Scientist: The target is a response regulator from Balneolaceae, possibly a single domain of it: MEIFIVEDDRVLQLMLKKMVERLGHHVSGTAINGSEATKEIITSTPDLLLMDIQLKDDIDGIQVVESVKKELDIPVIYITGNSDFKFQERANSFGYIDYLIKPISFETLTKSISKVNGIG

The starting minibinder is: QRRRRRILRRIYFLYQLIFQFLEAAEERDEEEEEEEEEELDEVFDVFEEEYGHNDDPEVRAFIRFIRRVRRRLRARQ

Here is the predicted structure of the unmutated complex.
């Protein structure tokens, strides 16, 4: 599976990349902010998004998914440090496979990614 | 305060990943072990680049920890 990772922290982004690769998947690209993410996701058309909500620019991860969903139907797993129900409600309006609160384990990520295969 | 919480959660996450990698190393062949050492080195490089000058005691403790891990891994090469 080709997976795109949006995470504003370079350390966590690299950690997620390594976790994805150990599961036997490929990282099609990464982004640290919402405007870059939107453009690169649409260009690369990945099979799955790993999406942080709170990013460094004025565009959060939910807005990225909203923009991407206008053109592509890509499953989304949110991985976020924010447990605020308002964010989860916003995210749910555009659909997601899973909504994971940091910190996450390798086992948790594995289970979430396996849901993509079970849904398709 | 919010920034510190993010850093501490990230450090906790890194501890878990490092221990998972080290625990599994005894079950891997030489090629897999070398690949994992390269992966850990890359993560450690980025962490020291991002947080190497941070004065938080937990960050400093973690930097000392990963430097010990790197020394042990490199000594096996």

All structures and binding outcomes here are computed, with no experiment behind them.

Judge the binder's E42S variant: does binding drop?

Colleague: Yes, it is predicted to drop. The substitution removes a negative charge from helix 2, but neither version docks convincingly, so contacts cannot explain why. The starting design remains the parent.

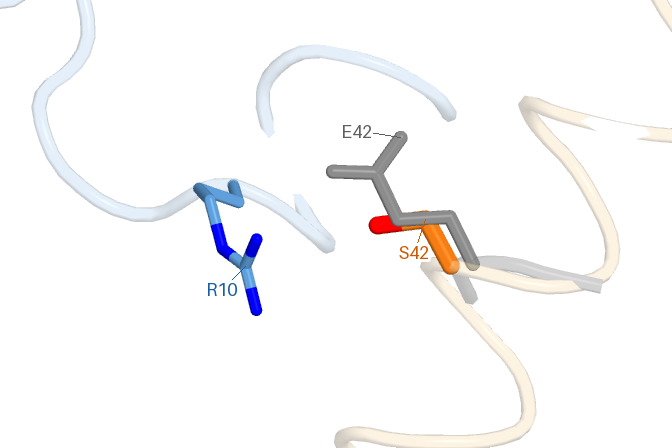
E42S near target R10, with the old binder laid onto the new pose, the old side chain gray, the new one orange and target residues blue. In every panel, a dashed line is a polar contact in that particular model; a bond that most other predictions lack is treated as absent in the text.

Scientist: Does F13L weaken or strengthen the binder's grip?

Colleague: Neither, the predicted grip is essentially unchanged. Trading a ring for a smaller hydrophobic side chain in helix 1 leaves the binder's placement uncertain. The parent stays.

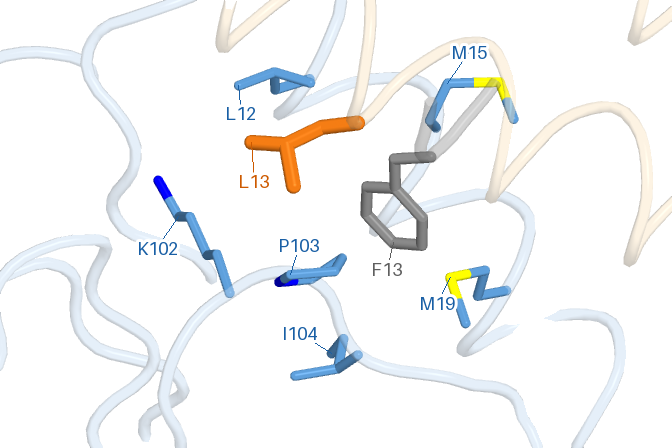
F13L with target L12, M15, M19 and K102 to I104.

Scientist: What happens when the binder carries E39D+F47Y?

Colleague: Predicted binding improves, and a well-defined complex emerges. On binder helix 2, D39 forms a salt bridge with target K18, while Y47 rests against target V11. Either substitution could be responsible, and both enter the new parent.

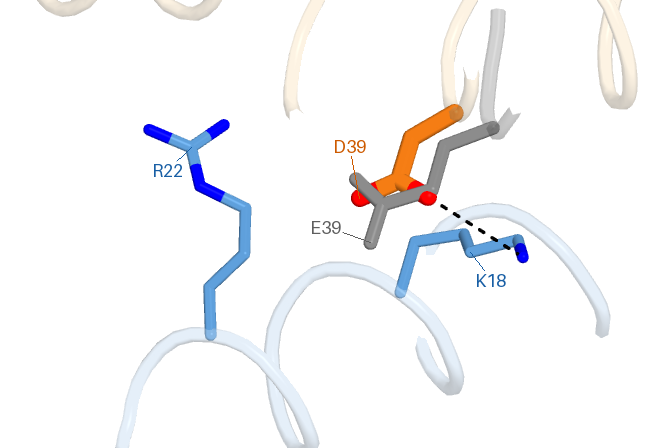
E39D with target K18 and R22.

Scientist: Does binding fall with D39H?

Colleague: Yes, it falls in the prediction, and the docking becomes unreliable. Histidine lacks the negative charge that pairs binder D39 with target K18, which suggests that this salt bridge matters. D39 stays.

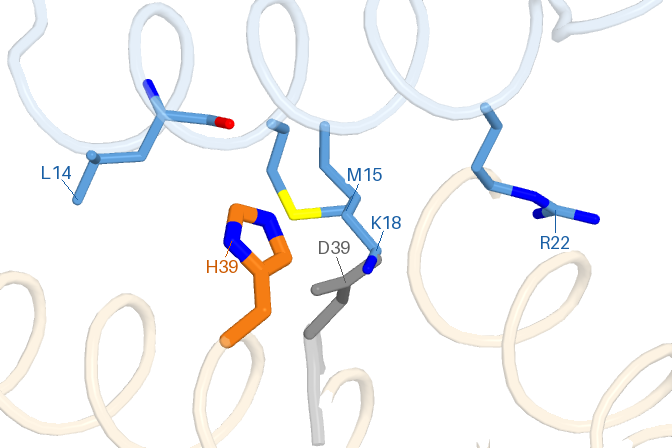
D39H with target L14, M15, K18 and R22.

Scientist: Is the grip weaker or stronger with V46L?

Colleague: Stronger, as modelled. Like valine, this helix 2 leucine touches target R10, V11 and L14, and binder L40 now reaches target M15. Leucine is longer and favors helices more, so it may seat this stretch better. It joins the parent.

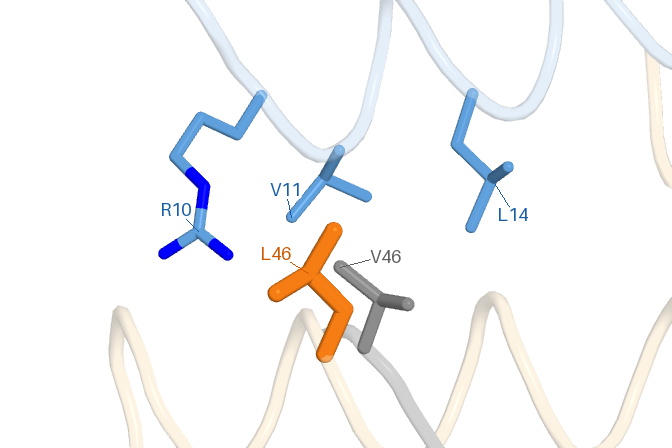
V46L with target R10, V11 and L14.

Scientist: What does F21H do to binding?

Colleague: Predicted binding deteriorates. From helix 1, binder F21 lies against target M15, K18, M19, R22 and F106. Histidine keeps no lasting contact, and binder L14 also loses target L12. A smaller, more polar ring probably suits those methionines and that phenylalanine poorly. The parent keeps F21.

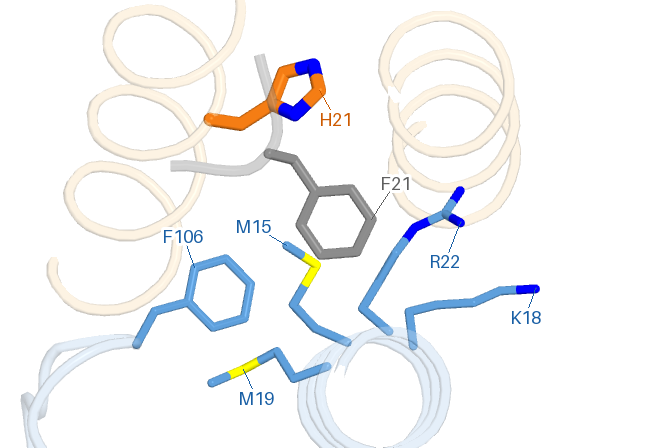
F21H with target M15, K18, M19, R22 and F106.

Scientist: Judge Q20L+R28W: does binding drop?

Colleague: Yes, the prediction drops sharply, leaving no dependable binding position. Binder Q20 in the parent touches target S105 and F106 and hydrogen-bonds to the latter's backbone, which a leucine side chain cannot do. Binder R28, in a loop, sits near the like-charged target R22. The lost hydrogen bond is a plausible cause, but the bulky tryptophan could contribute. Neither is kept.

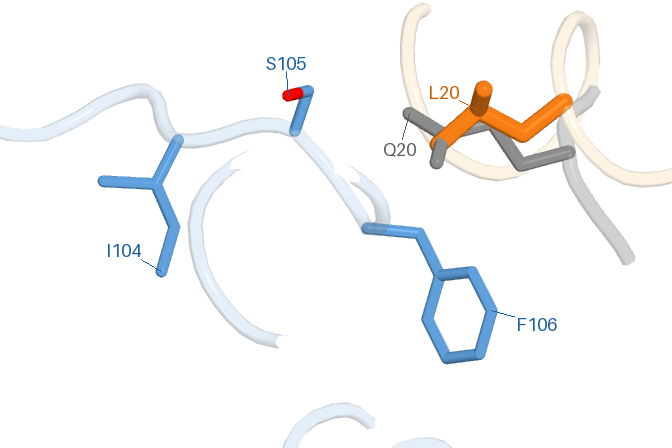
Q20L with target I104, S105 and F106.

Scientist: Does F21Y+Y51I loosen or tighten the hold?

Colleague: The computed hold is far looser, and the binder has no clear placement. One substitution adds a hydroxyl to a ring in largely hydrophobic surroundings. The other removes the helix 2 tyrosine that hydrogen-bonds to target D9 and touches target V11. Either could hurt, and the parent stands.

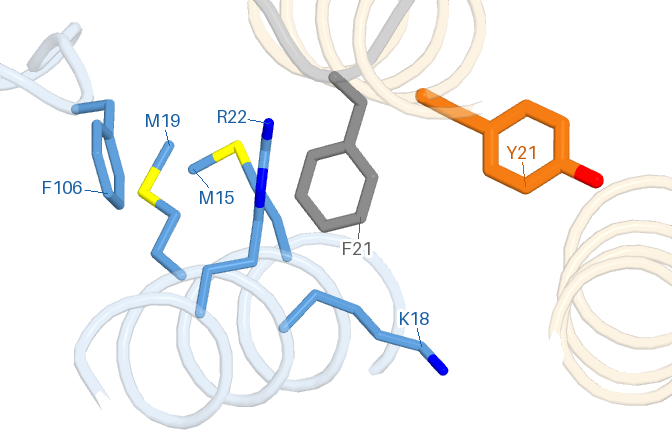
F21Y with target M15, K18, M19, R22 and F106.

Scientist: What happens with I7L+F13T+I18S+V43I?

Colleague: Binding is predicted to be much worse, with no convincing complex. In the parent, binder F13 covers target L12 and K102 to I104, and binder V43 meets target L14 and M15. Binder I18 only grazes target M15, and I7 has no persistent contact. Threonine and serine may cost hydrophobic packing, at the interface or within the binder, but the effects cannot be separated. All are discarded.

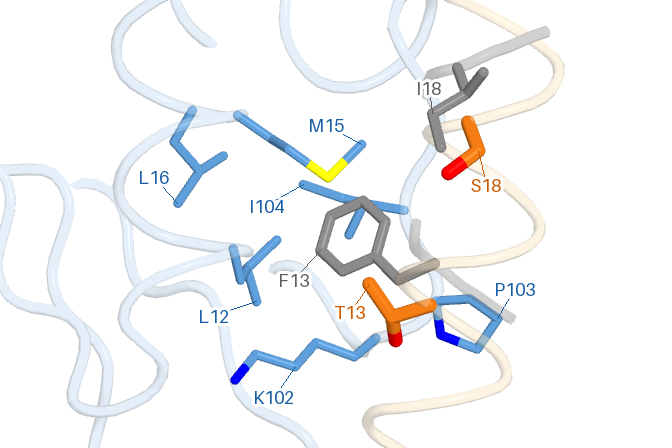
F13T and I18S with target L12, M15, L16 and K102 to I104.

Scientist: Does binding decline with Y12F+F21K+L40A+Y47N?

Colleague: Yes, steeply in the prediction, and the docking is again uncertain. Besides the F21 contacts, the parent has Y12 on target P103, L40 on target M15 and Y47 on target V11. Lysine brings positive charge toward target K18 and R22, while alanine and asparagine offer less hydrophobic surface. No single cause stands out, and none is kept.

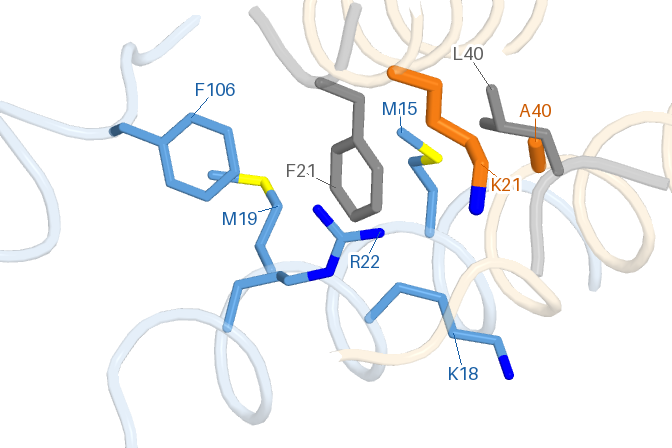
F21K and L40A with target M15, K18, M19, R22 and F106, the variant laid onto the earlier design's pose.

Scientist: Does R28Q weaken or strengthen the grip?

Colleague: Neither, it is modelled as about the same. Glutamine removes the positive charge near target R22 but makes no stable contact, and binder F21 loses target M19. That repulsion may be only a minor burden. The parent is unchanged.

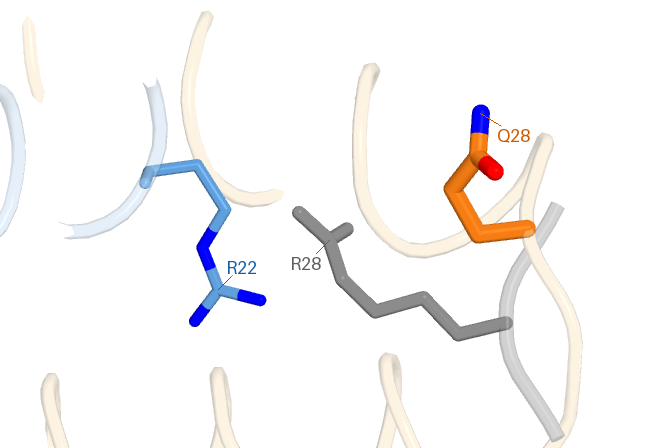
R28Q with target R22.

Scientist: How does binding respond to L46F?

Colleague: The prediction worsens greatly, with no trustworthy placement. Leucine fits against target R10, V11 and L14, where a broad, rigid ring is probably too bulky. L46 stays.

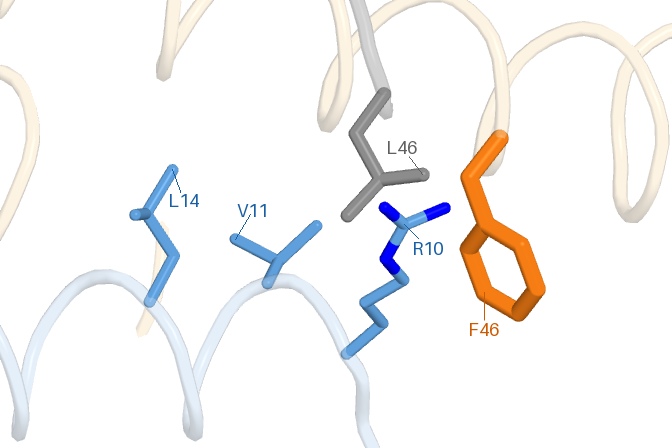
L46F with target R10, V11 and L14.

Scientist: Judge R9Q+L14R+E42D+E50Q: does binding drop?

Colleague: Yes, predicted binding drops heavily, and no clear complex forms. Binder L14 in the parent nestles against target V11, L12 and M15, an awkward place for arginine's charge. E50Q gives up a salt bridge to target R10, and E42D shortens the acid paired with target K18. Binder R9 merely brushes target G81. The arginine is a likely but unproven cause, and the parent stands.

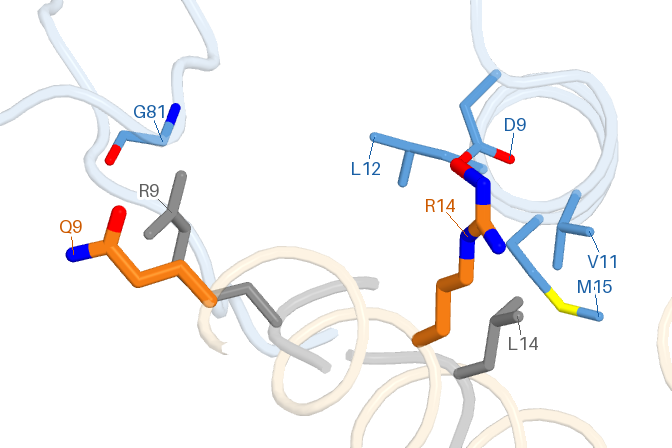
L14R and R9Q with target D9, V11, L12, M15 and G81.

Scientist: Is the hold weaker or stronger with L17Y?

Colleague: Much stronger, by the prediction. This helix 1 tyrosine keeps leucine's contacts with target M15 and M19, while its neighbors adjust. Binder R10 gains target L12, binder F13 gains target M15, and binder Q16 hydrogen-bonds to the backbone of target I104. Binder F21, though, loses target M15, K18 and M19. The larger ring may fill this hydrophobic surface better and reseat the helix. This becomes the parent.

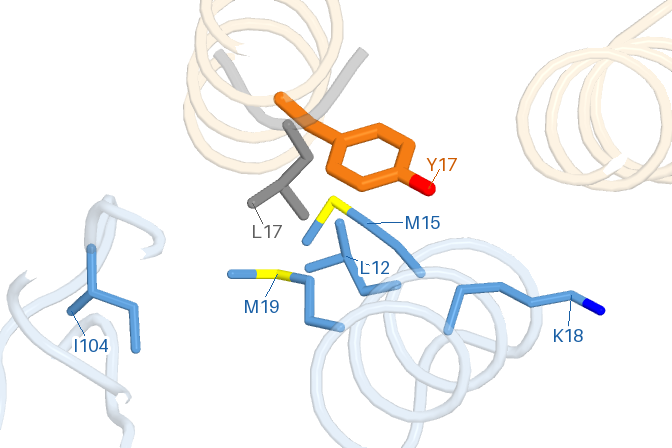
L17Y with target L12, M15, K18, M19 and I104.

Scientist: What happens with E42D alone?

Colleague: Predicted binding stays level. Aspartate loses glutamate's contact with target L14 but keeps the salt bridge to target K18, so charge seems to matter more than length here. The parent retains E42.

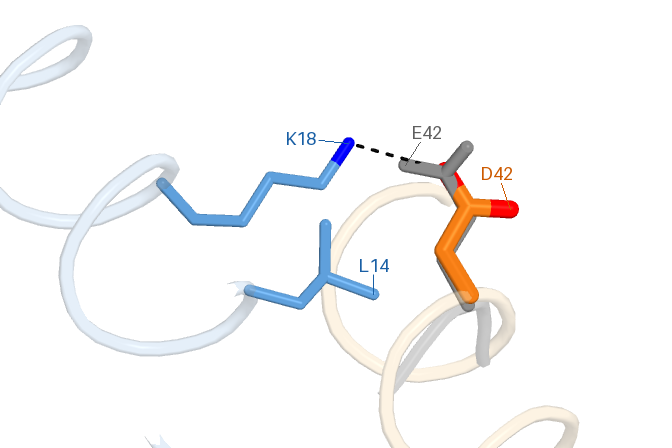
E42D with target L14 and K18.

Scientist: Does binding fall with R10K+F13V+Q16V+E50N?

Colleague: Yes, it is expected to fall. Binder K10 keeps arginine's salt bridge to target D9 but not to D8. V13 loses target M15 and I104, although binder Y17 gains target P103 and I104. V16 touches target P103 instead of hydrogen-bonding to the target backbone, and N50 cannot form a salt bridge with target R10. The lost charge pairs may be the cost, though no substitution is isolated. None carries forward.

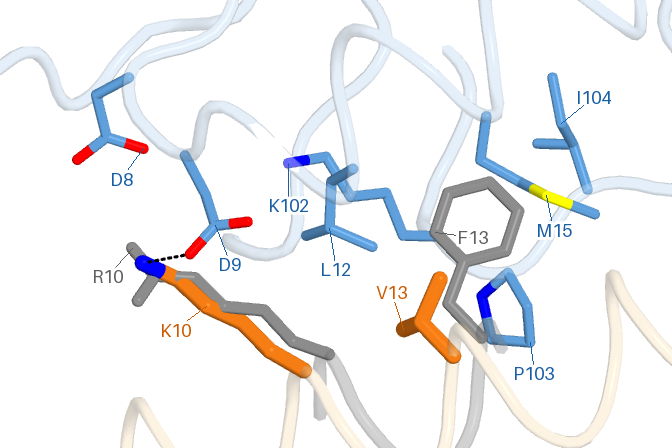
F13V and R10K with target D8, D9, L12, M15 and K102 to I104.

Scientist: Does E42W weaken or strengthen the grip?

Colleague: It greatly weakens the modelled grip, and the docking becomes doubtful. Tryptophan removes the acid facing target K18 and probably crowds target L14. With serine also faring worse and aspartate holding level, this position seems to want negative charge. E42 stays.

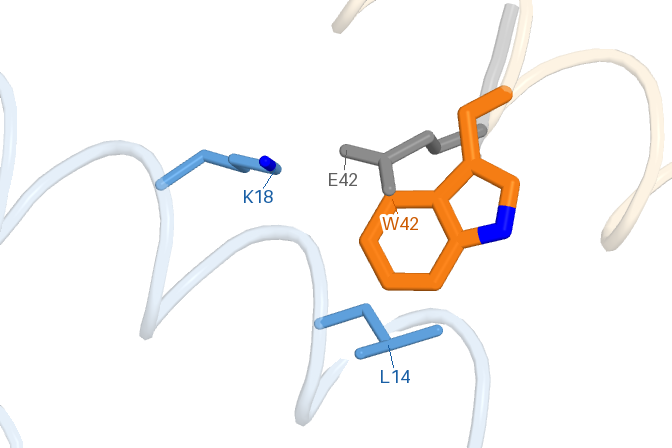
E42W with target L14 and K18.

Scientist: What happens when the binder carries F13V+R28E+E36I+E50D?

Colleague: Predicted binding improves. Binder V13 keeps target L12, K102 and P103, while binder Y17 extends to target L12, P103 and I104, perhaps using the room phenylalanine leaves. E28 puts an opposite charge near target R22, though with only glancing contact, and I36 rests on that arginine as glutamate does. D50 loses target V11 but keeps the salt bridge to target R10. The gain comes despite binder Q16 losing its hydrogen bond and binder L14 losing target M15. Credit belongs to the set, which forms the new parent.

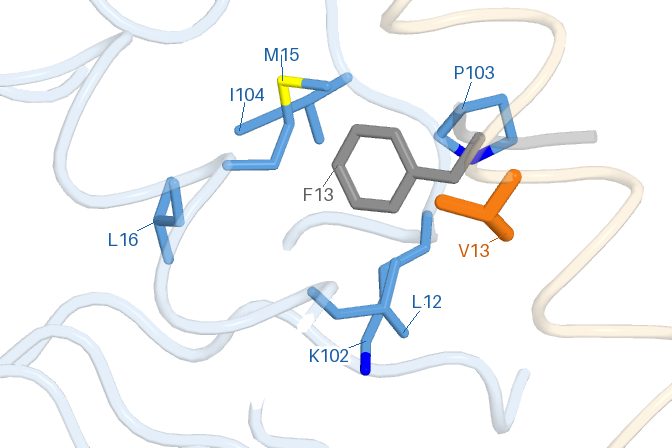
F13V with target L12, M15, L16 and K102 to I104.

Scientist: Judge L22F+V43I: does binding drop?

Colleague: Yes, it drops in the prediction. Binder position 22 has no regular target contact with either side chain, and I43 touches target L14 and M15 just as valine does. Binder F21 loses target R22. Added bulk may shift the helices, but the contacts explain little. The parent stands.

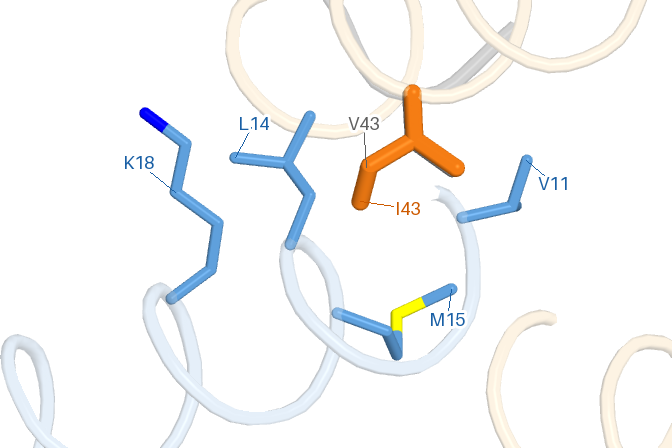
V43I with target V11, L14, M15 and K18.

Scientist: Which design is best overall?

Colleague: That parent, predicted to bind far better than the start through a well-defined interface. It carries F13V+L17Y+R28E+E36I+E39D+V46L+F47Y+E50D: QRRRRRILRRIYVLYQYIFQFLEAAEEEDEEEEEEIEEDLDEVFDLYEEDYGHNDDPEVRAFIRFIRRVRRRLRARQ

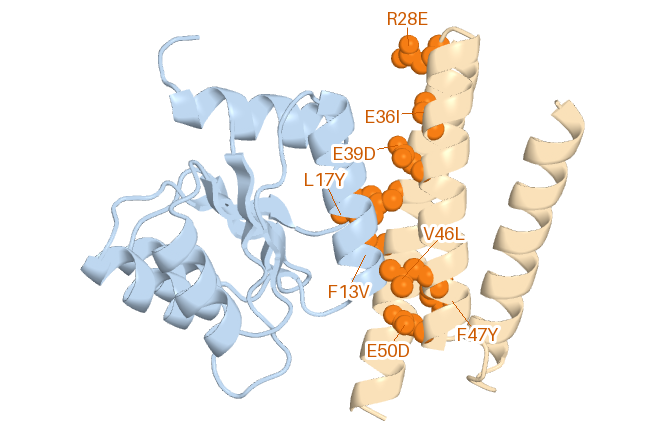
The final complex, with the target pale blue, the binder pale orange and side chains that differ from the start shown as orange spheres.

Scientist: What does this target want from a binder?

Colleague: The predictions favor a hydrophobic center matched closely in size. On binder helix 1, Y17 spans target L12, M15, M19, P103 and I104, flanked by V13 and L14. It gives the largest gain from a single substitution. Binder F21 covers target M15, K18, M19, R22 and F106 in the final model. On binder helix 2, V43, L46 and Y47 together cover target V11, L14 and M15.

Around that center, they favor complementary charges and hydrogen bonds. Binder acids at 39 and 42 meet target K18, those at 49 and 50 meet target R10, and binder E32 meets target R22. Binder R6 pairs with target D8, and binder R10 with target D8 and D9. Binder Y17 and Q20 hydrogen-bond to the target backbone at I104, Q20 also to that of F106, and binder Y51 to target D9.

The predictions most clearly disfavor removing the acids at binder 39 or 42, placing histidine at 21, or putting a bulky ring at 42 or 46. On the weaker evidence of combined substitutions, they also argue against positive charge at binder 14 or 21, and against giving up Q20, Y51 or the acid at 50.